# Editing a minibinder against a bacterial cyclophilin-like domain-containing protein

The target is a bacterial cyclophilin-like domain-containing protein.

Target sequence: MKASTVSAKIRWRKRSAFSIALFVACSGATNAVYSAPGGPTNQATSRSEGTHPVHVQIAIGSRTMEATLGDNPAAQDFAAQLPVTVILRDLSDAEKVSGALPKPLSQDGARRTDAGSPGDIAYYAPWGNIAFYRGRGPDAAGVIKIGRITSGVEALNQSGTVRATISRSDEH

Starting binder sequence: MEEIRREIRELEERKERVDDEAYEVYKQIQAEAAEAGEPNSAAALDSPAGRRLLELHRQLYEIRDRLWELEERL

Backbone model:
Amino acid sequence: MKASTVSAKIRWRKRSAFSIALFVACSGATNAVYSAPGGPTNQATSRSEGTHPVHVQIAIGSRTMEATLGDNPAAQDFAAQLPVTVILRDLSDAEKVSGALPKPLSQDGARRTDAGSPGDIAYYAPWGNIAFYRGRGPDAAGVIKIGRITSGVEALNQSGTVRATISRSDEH
Amino acid sequence: MEEIRREIRELEERKERVDDEAYEVYKQIQAEAAEAGEPNSAAALDSPAGRRLLELHRQLYEIRDRLWELEERL
Repeated sequence: MKASTVSAKIRWRKRSAFSIALFVACSGATNAVYSAPGGPTNQATSRSEGTHPVHVQIAIGSRTMEATLGDNPAAQDFAAQLPVTVILRDLSDAEKVSGALPKPLSQDGARRTDAGSPGDIAYYAPWGNIAFYRGRGPDAAGVIKIGRITSGVEALNQSGTVRATISRSDEH
Repeated sequence: MEEIRREIRELEERKERVDDEAYEVYKQIQAEAAEAGEPNSAAALDSPAGRRLLELHRQLYEIRDRLWELEERL
């Protein structure tokens, strides 16, 4: 059985992660000083100032990841749509992405540009979708981080298209 | 070098144009979907506009790679 070819592609992924670490040390690619000129619609009266992180479980293929969602308006809108089932596809070696979400997420208070880092979950406003990052993405307008994978991130290394169901973890 | 810094500025300006176009394409898709009574469907990525967004995103990755390379030389 020549399954070693598949394993070689998985090890290829690890080399990419090493290269990304080198880039982070060298580039300062996060020197993007551009603040998003987004509308300052939500002022200080938000009840979502809440201190409770939303914990989610992500059933992806035959694996499970755990993540926490942030408290920005986009993350709150995403949490309100859970559970959701999406089909993820490899956009690049740095990210798997879904199709458009059922409802767009708020862009209130978002930076003008941002770049996903390994472990990030982000909304990409121009597609209305979410991305799960396993590598460093480009700095782009409309990228809004909405969560962080806290365990099982290696599940993103599954090749190709996978089904993912994201639901709240109502544990304690 | 001045030459490297100039190329970085040009890439950042190109990135801004790509970002602006991505938003315009998305607004067009949303307007067309709303007119047709179809919310954001799963087919968006395979549509002509979805393919254009994919190409614009590919260009962002090219710019990312070139900026990383140039910044390494500063």

All structures and effects described here are computational predictions, and none has been checked by experiment.

## Round 1: K15→A

K15→A is predicted to impair binding severely relative to the starting design, which serves as the reference until a variant surpasses it. Binder K15, in helix 1, forms a salt bridge with target D139. Alanine has neither the charge nor the reach to keep it, which may explain why the variant cannot be placed reliably on the target.

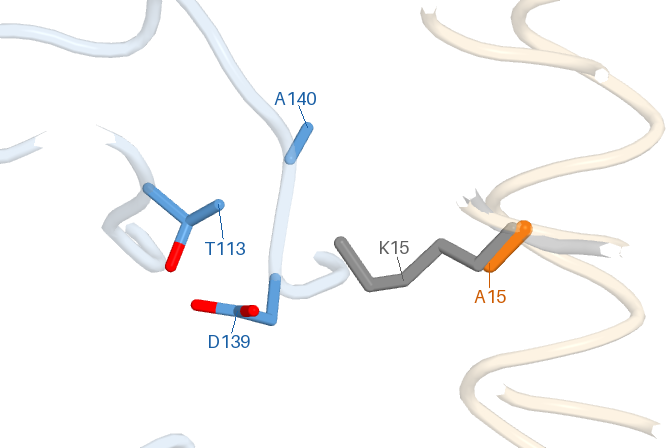
K15→A overlaid on the reference pose near target T113, D139 and A140, with the old side chain gray, the new one orange and target residues blue. Throughout, dashed lines are the polar contacts of just the one model drawn; a bond that most other predictions lack is treated as absent in the text.

## Round 2: E16→A

With E16→A, the modelled interface deteriorates. Binder E16 only grazes target R112, and alanine makes no stable contact. The pose shifts, costing binder D19 its packing on target A140 and binder Y23 its packing on target P126 and G142. The glutamate may help orient helix 1 through electrostatic attraction.

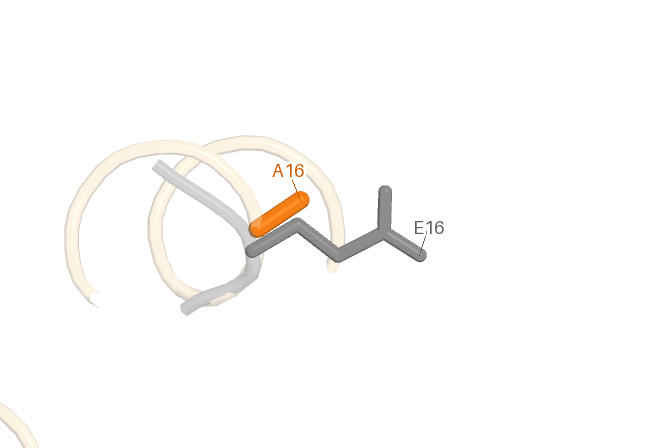
E16→A in the new pose, with no target residue near enough to be drawn.

## Round 3: L60→I

The predicted effect of L60→I is strongly negative. Binder L60, in helix 3, packs against target P138, whereas the variant has no dependable pose. Isoleucine is similarly hydrophobic but branches closer to the backbone, so side-chain shape may be the difficulty.

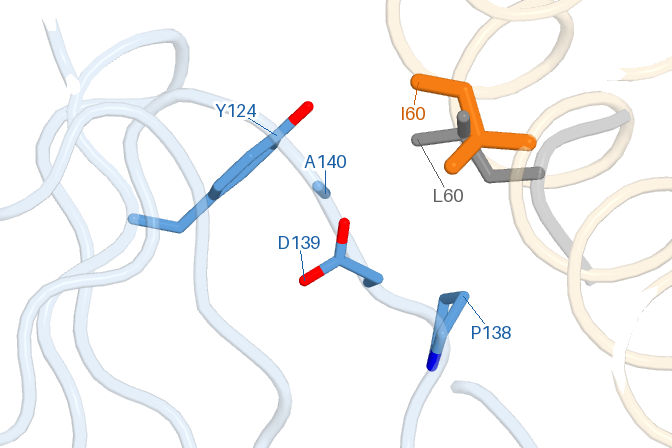
L60→I overlaid on the reference pose near target Y124, P138, D139 and A140.

## Round 4: A22→G

A22→G is predicted to impair binding. Binder A22 lightly touches target Y124 and P126, and glycine retains only the latter. The pose moves, bringing binder L53 against target P126. These small changes explain little, though glycine may destabilize helix 1.

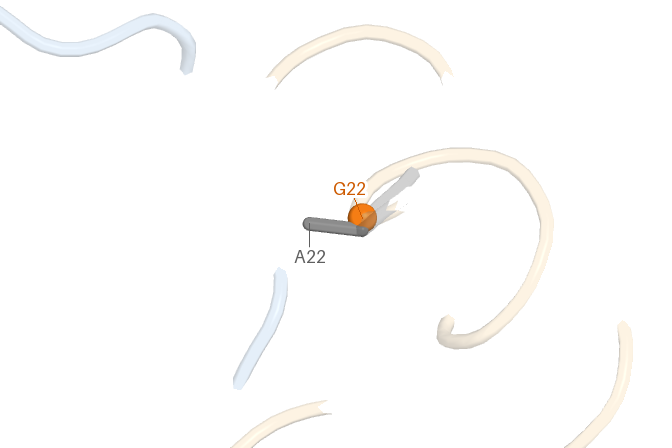
A22→G in the new pose, with no target residue within drawing range.

## Round 5: Y61→W

The modelled interface deteriorates sharply with Y61→W. Binder Y61, in helix 3, hydrogen-bonds to target S92 and E95 and also packs against A94, G137 and P138. Tryptophan is larger and lacks the hydroxyl, and either difference could account for the absence of a credible pose.

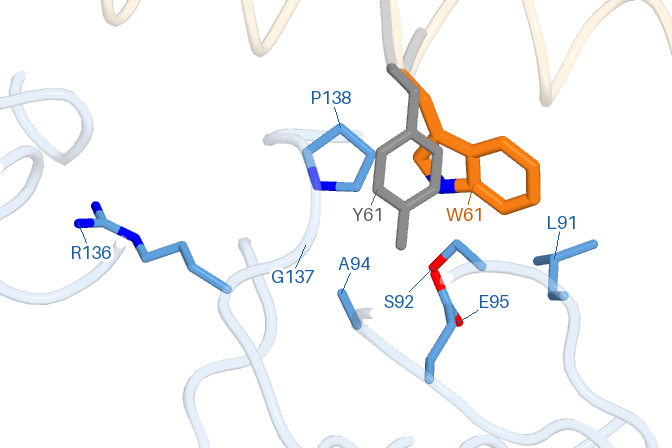
Y61→W overlaid on the reference pose among target S92, A94, E95, G137 and P138.

## Round 6: D19→W

D19→W has a large negative predicted effect. Binder D19, in helix 1, rests on target A140 and A141 and hydrogen-bonds to the A141 backbone. No reliable pose emerges with tryptophan, whose ring system is probably too bulky for this close approach to the loop.

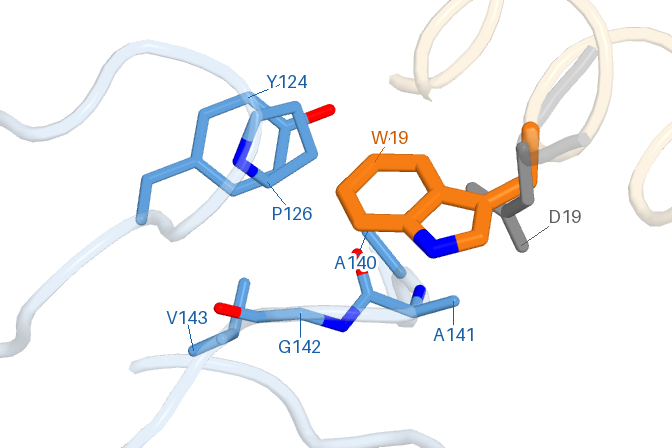
D19→W overlaid on the reference pose near target Y124, P126, A140, A141 and G142.

## Round 7: D19→L

With D19→L, the modelled interface improves, and this variant becomes the reference. Leucine gives up the backbone hydrogen bond to target A141 but packs on T113, D139 and A140. It plausibly offers nonpolar surface of a suitable size while removing a negative charge near target D139.

The pose also shifts. Binder Y23 leaves target P126 and G142 and packs on R112, while binder Y26 and Q30 gain hydrogen bonds to target Q107.

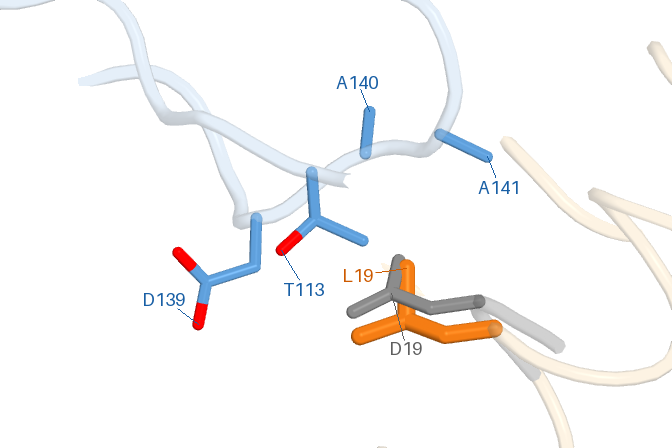
D19→L in the new pose beside target T113, D139, A140 and A141.

## Round 8: L19→A/D20→E/Y26→M

L19→A/D20→E/Y26→M is predicted to impair binding greatly, and no trustworthy pose remains. The edits shrink the leucine lying on target T113, D139 and A140, lengthen the acid paired with target R112, and remove the tyrosine that bonds to target Q107 and covers A125 and P126. Their separate contributions cannot be resolved.

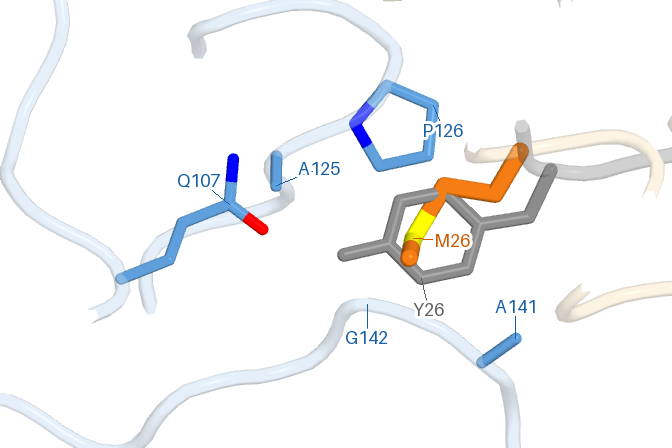
Y26→M near target Q107, A125, P126, A141 and G142.

## Round 9: Y23→S/L54→Q/Y61→M

For Y23→S/L54→Q/Y61→M, the predicted effect is strongly negative, with no dependable placement. Serine removes the ring lying on target R112 and A141, and glutamine puts a polar group where leucine meets target W127. Methionine cannot reproduce the tyrosine's hydrogen bonds to target S92 and E95. Any of these changes could contribute.

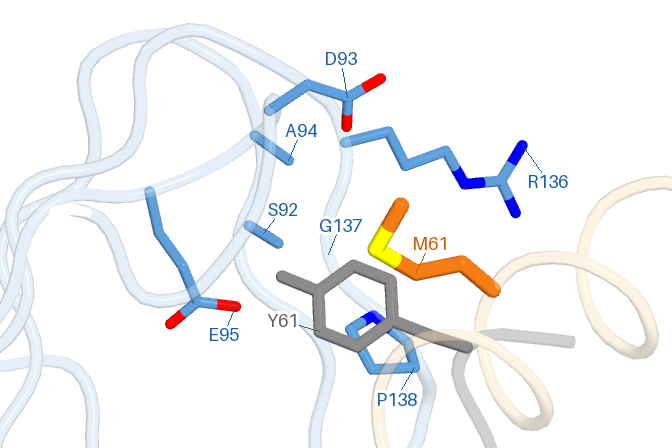
Y61→M near target S92, A94, E95, G137 and P138.

## Round 10: L45→K

The modelled interface improves substantially with L45→K, which is carried into the new reference. Like leucine, this helix 2 lysine packs on target W127, presumably through its aliphatic stem. Binder I29 gains contact with W127 too, while binder Q30 loses a hydrogen bond to the target A125 backbone and binder Y61 loses packing on target A94 and G137.

Fuller coverage of W127 may help, but the contacts do not explain so large a gain, especially as the lysine sits near the like charge of target R89.

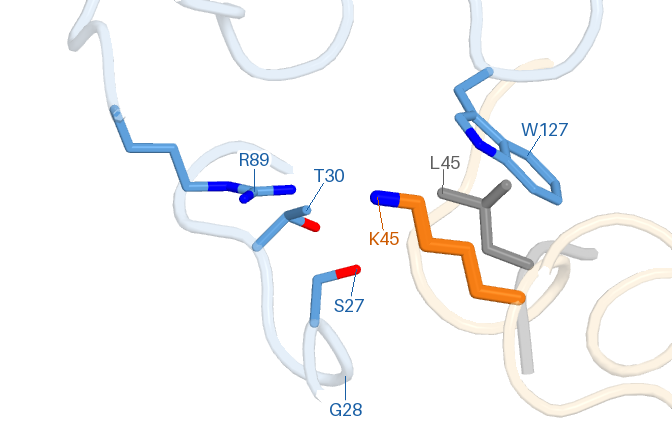
L45→K in the new pose, with target R89 and W127 among the residues drawn.

## Round 11: H57→D

H57→D leaves predicted binding essentially unchanged, so the reference stands. By this stage, binder H57 in helix 3 only brushes target L91, E95, Y124, P138 and A140. Aspartate hydrogen-bonds to target Y124 and binder Y26 gains packing on target Q107, but binder L60 loses contact with target P138. These changes may cancel.

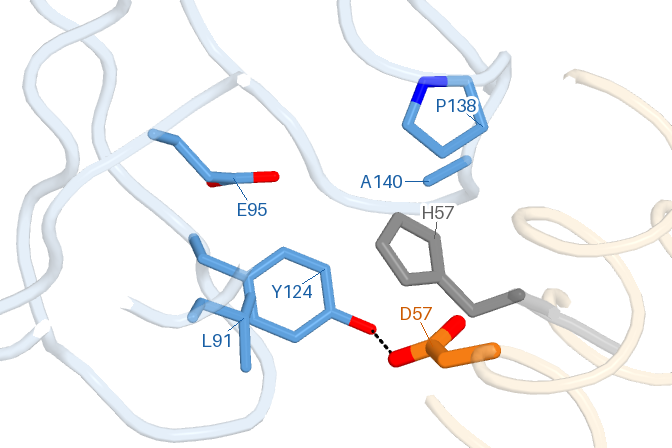
H57→D among target L91, E95, Y124, P138 and A140.

## Round 12: S41→P

The predicted effect of S41→P is neutral, and the edit is not adopted in this round. Binder S41, in helix 2, has no persistent target contact, whereas proline packs on target W127. Proline rings pair well with aromatic side chains, but this contact alone brings no evident benefit.

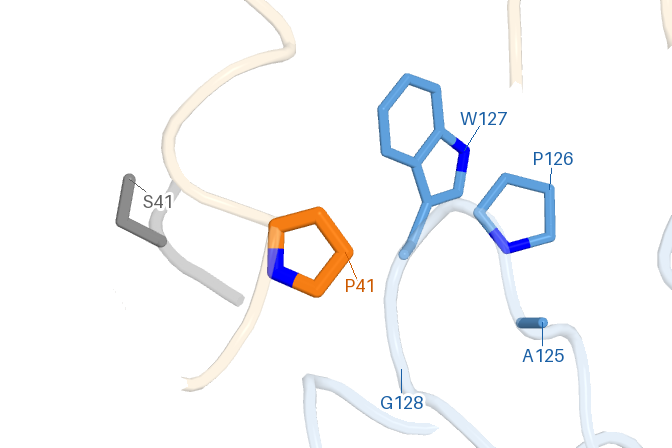
S41→P in the new pose beside target A125, P126, W127 and G128.

## Round 13: Y26→F

With Y26→F, the modelled interface holds steady, and the reference keeps its tyrosine. Phenylalanine loses the hydrogen bond to target Q107 and the contact with A141 but still packs on A125, P126 and G142. This suggests that the hydroxyl is dispensable while the ring stays in place.

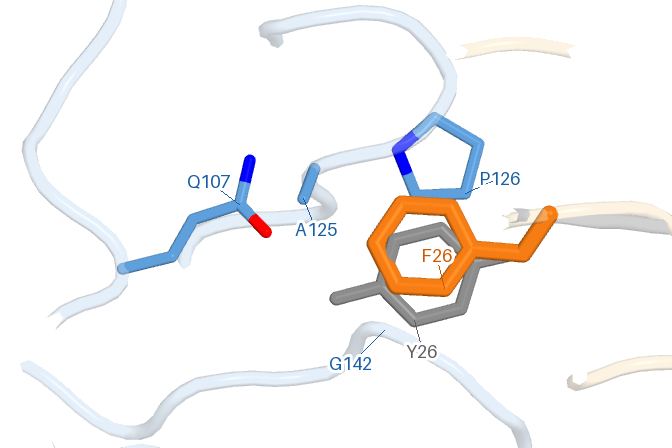
Y26→F in the new pose near target Q107, A125, P126 and G142.

## Round 14: K15→Y/Y23→H/L54→E

K15→Y/Y23→H/L54→E is predicted to impair binding. Binder Y15 replaces the salt bridge to target D139 with hydrogen bonds to its side chain and backbone. Binder H23 stays on target R112 and bonds to its backbone but loses A141, while binder E54 packs on and hydrogen-bonds to target Y124 and W127. The pose shifts, and binder R64 loses packing on target G137.

The new hydrogen bonds may not repay a lost ion pair and a charge placed against aromatic rings, although no single edit can be blamed.

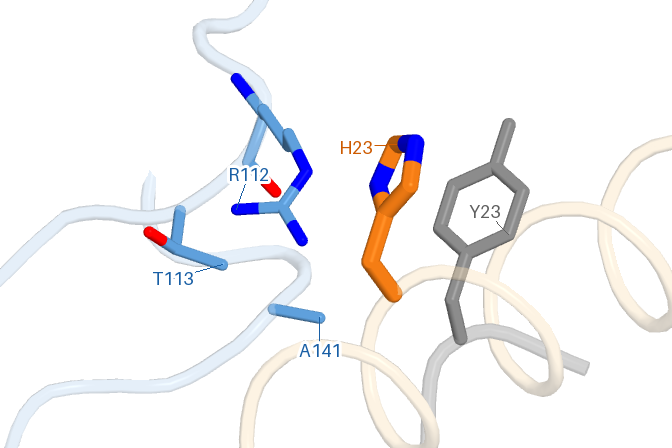
Y23→H beside target R112, T113 and A141.

## Round 15: Y26→F/S41→P/W68→I

The predicted effect of Y26→F/S41→P/W68→I is positive, and all three edits enter the reference. Binder F26 packs on target A125, P126 and G142 without bonding to Q107, and binder P41 now reaches target P104 and G128 as well as W127. Isoleucine at 68, in helix 3, preserves the tryptophan's contact with target R136. As the pose shifts, binder R64 gains packing on target R136 and binder L60 leaves target P138.

Y26→F and S41→P are each neutral alone, and W68→I is not tried separately, so the gain could come from that edit or from the combination.

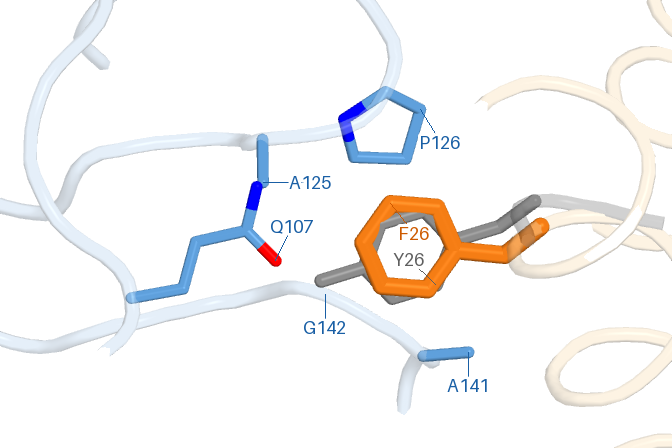
Y26→F near target Q107, A125, P126, A141 and G142.

## Round 16: L19→N/K45→G/H57→L

Under L19→N/K45→G/H57→L, the modelled interface deteriorates. Binder N19 keeps packing on target T113 and A140 and bonds to the backbones of D139 and A141. Binder L57 packs on target Y124 and W127, but glycine at 45 no longer reaches W127.

In the shifted pose, binder N40 bonds to the target L101 backbone and binder L60 meets target A140. However, binder I29 leaves target W127, and binder P41 leaves target P104 and G128. Looser packing around helix 2 is a plausible cause, but the edits cannot be separated.

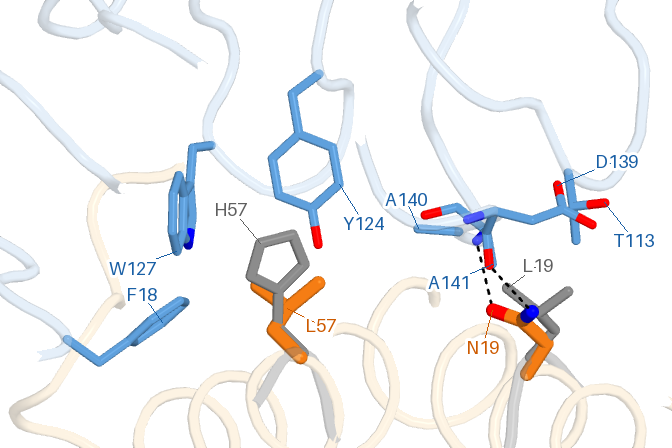
L19→N and H57→L in the new pose, with target T113, Y124, W127, D139, A140 and A141 among the residues drawn.

## Round 17: R64→W

R64→W has a negative predicted effect and is not retained. Tryptophan at this helix 3 position keeps the packing on target R136, G137 and P138 and the hydrogen bond to the R136 backbone, but forfeits the salt bridge to target D93, a likely reason for the decline. The pose also moves, so that binder K15 stops packing on target D139, binder P41 leaves target P104, and binder Y61 loses its bond to target S92.

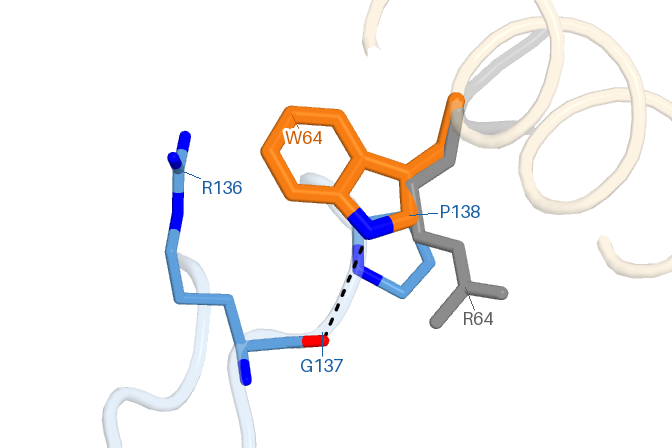
R64→W in the new pose against target R136, G137 and P138.

## The resulting design

The best design is the round 15 variant, which carries D19→L/Y26→F/S41→P/L45→K/W68→I. Its interface is modelled with confidence, and its predicted binding is much better than that of the starting design.

Final binder sequence: MEEIRREIRELEERKERVLDEAYEVFKQIQAEAAEAGEPNPAAAKDSPAGRRLLELHRQLYEIRDRLIELEERL

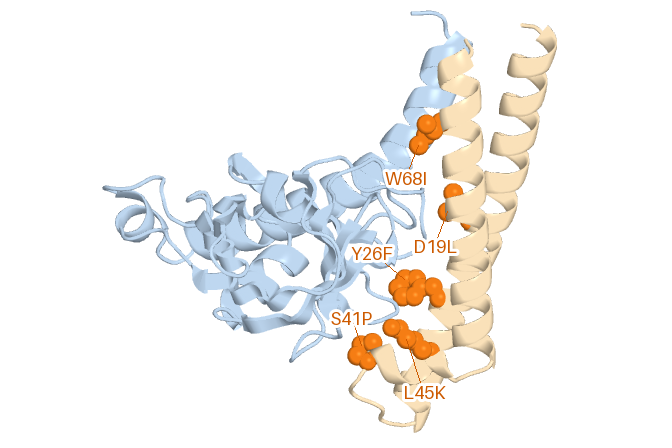
The final complex, with the target pale blue, the binder pale orange and side chains that differ from the start shown as orange spheres.

## What the predictions favor

The predictions favor a binder that surrounds target P126 and W127 with nonpolar surface. Binder F26, I29, P41, L53, L54 and the stem of K45 provide it, and position 26 accepts either phenylalanine or tyrosine. At binder position 19, the medium-sized, hydrophobic leucine suits target T113, D139 and A140 better than aspartate or tryptophan.

Complementary charges border this packing: binder K15 pairs with target D139, D20 with target R112, R64 with target D93, and E71 with target R136. Single edits support keeping the positive charges at 15 and 64. Binder Y61 appears to need its compact ring and hydroxyl for target S92, E95 and P138, while binder positions 57 and 68 tolerate some variation.

The models disfavor tryptophan at binder positions 19, 61 and 64, isoleucine at 60, and trimming K15, E16 or A22, even though the last two hardly touch the target. They also give no reason to trade ion pairs or nonpolar packing simply for more hydrogen bonds.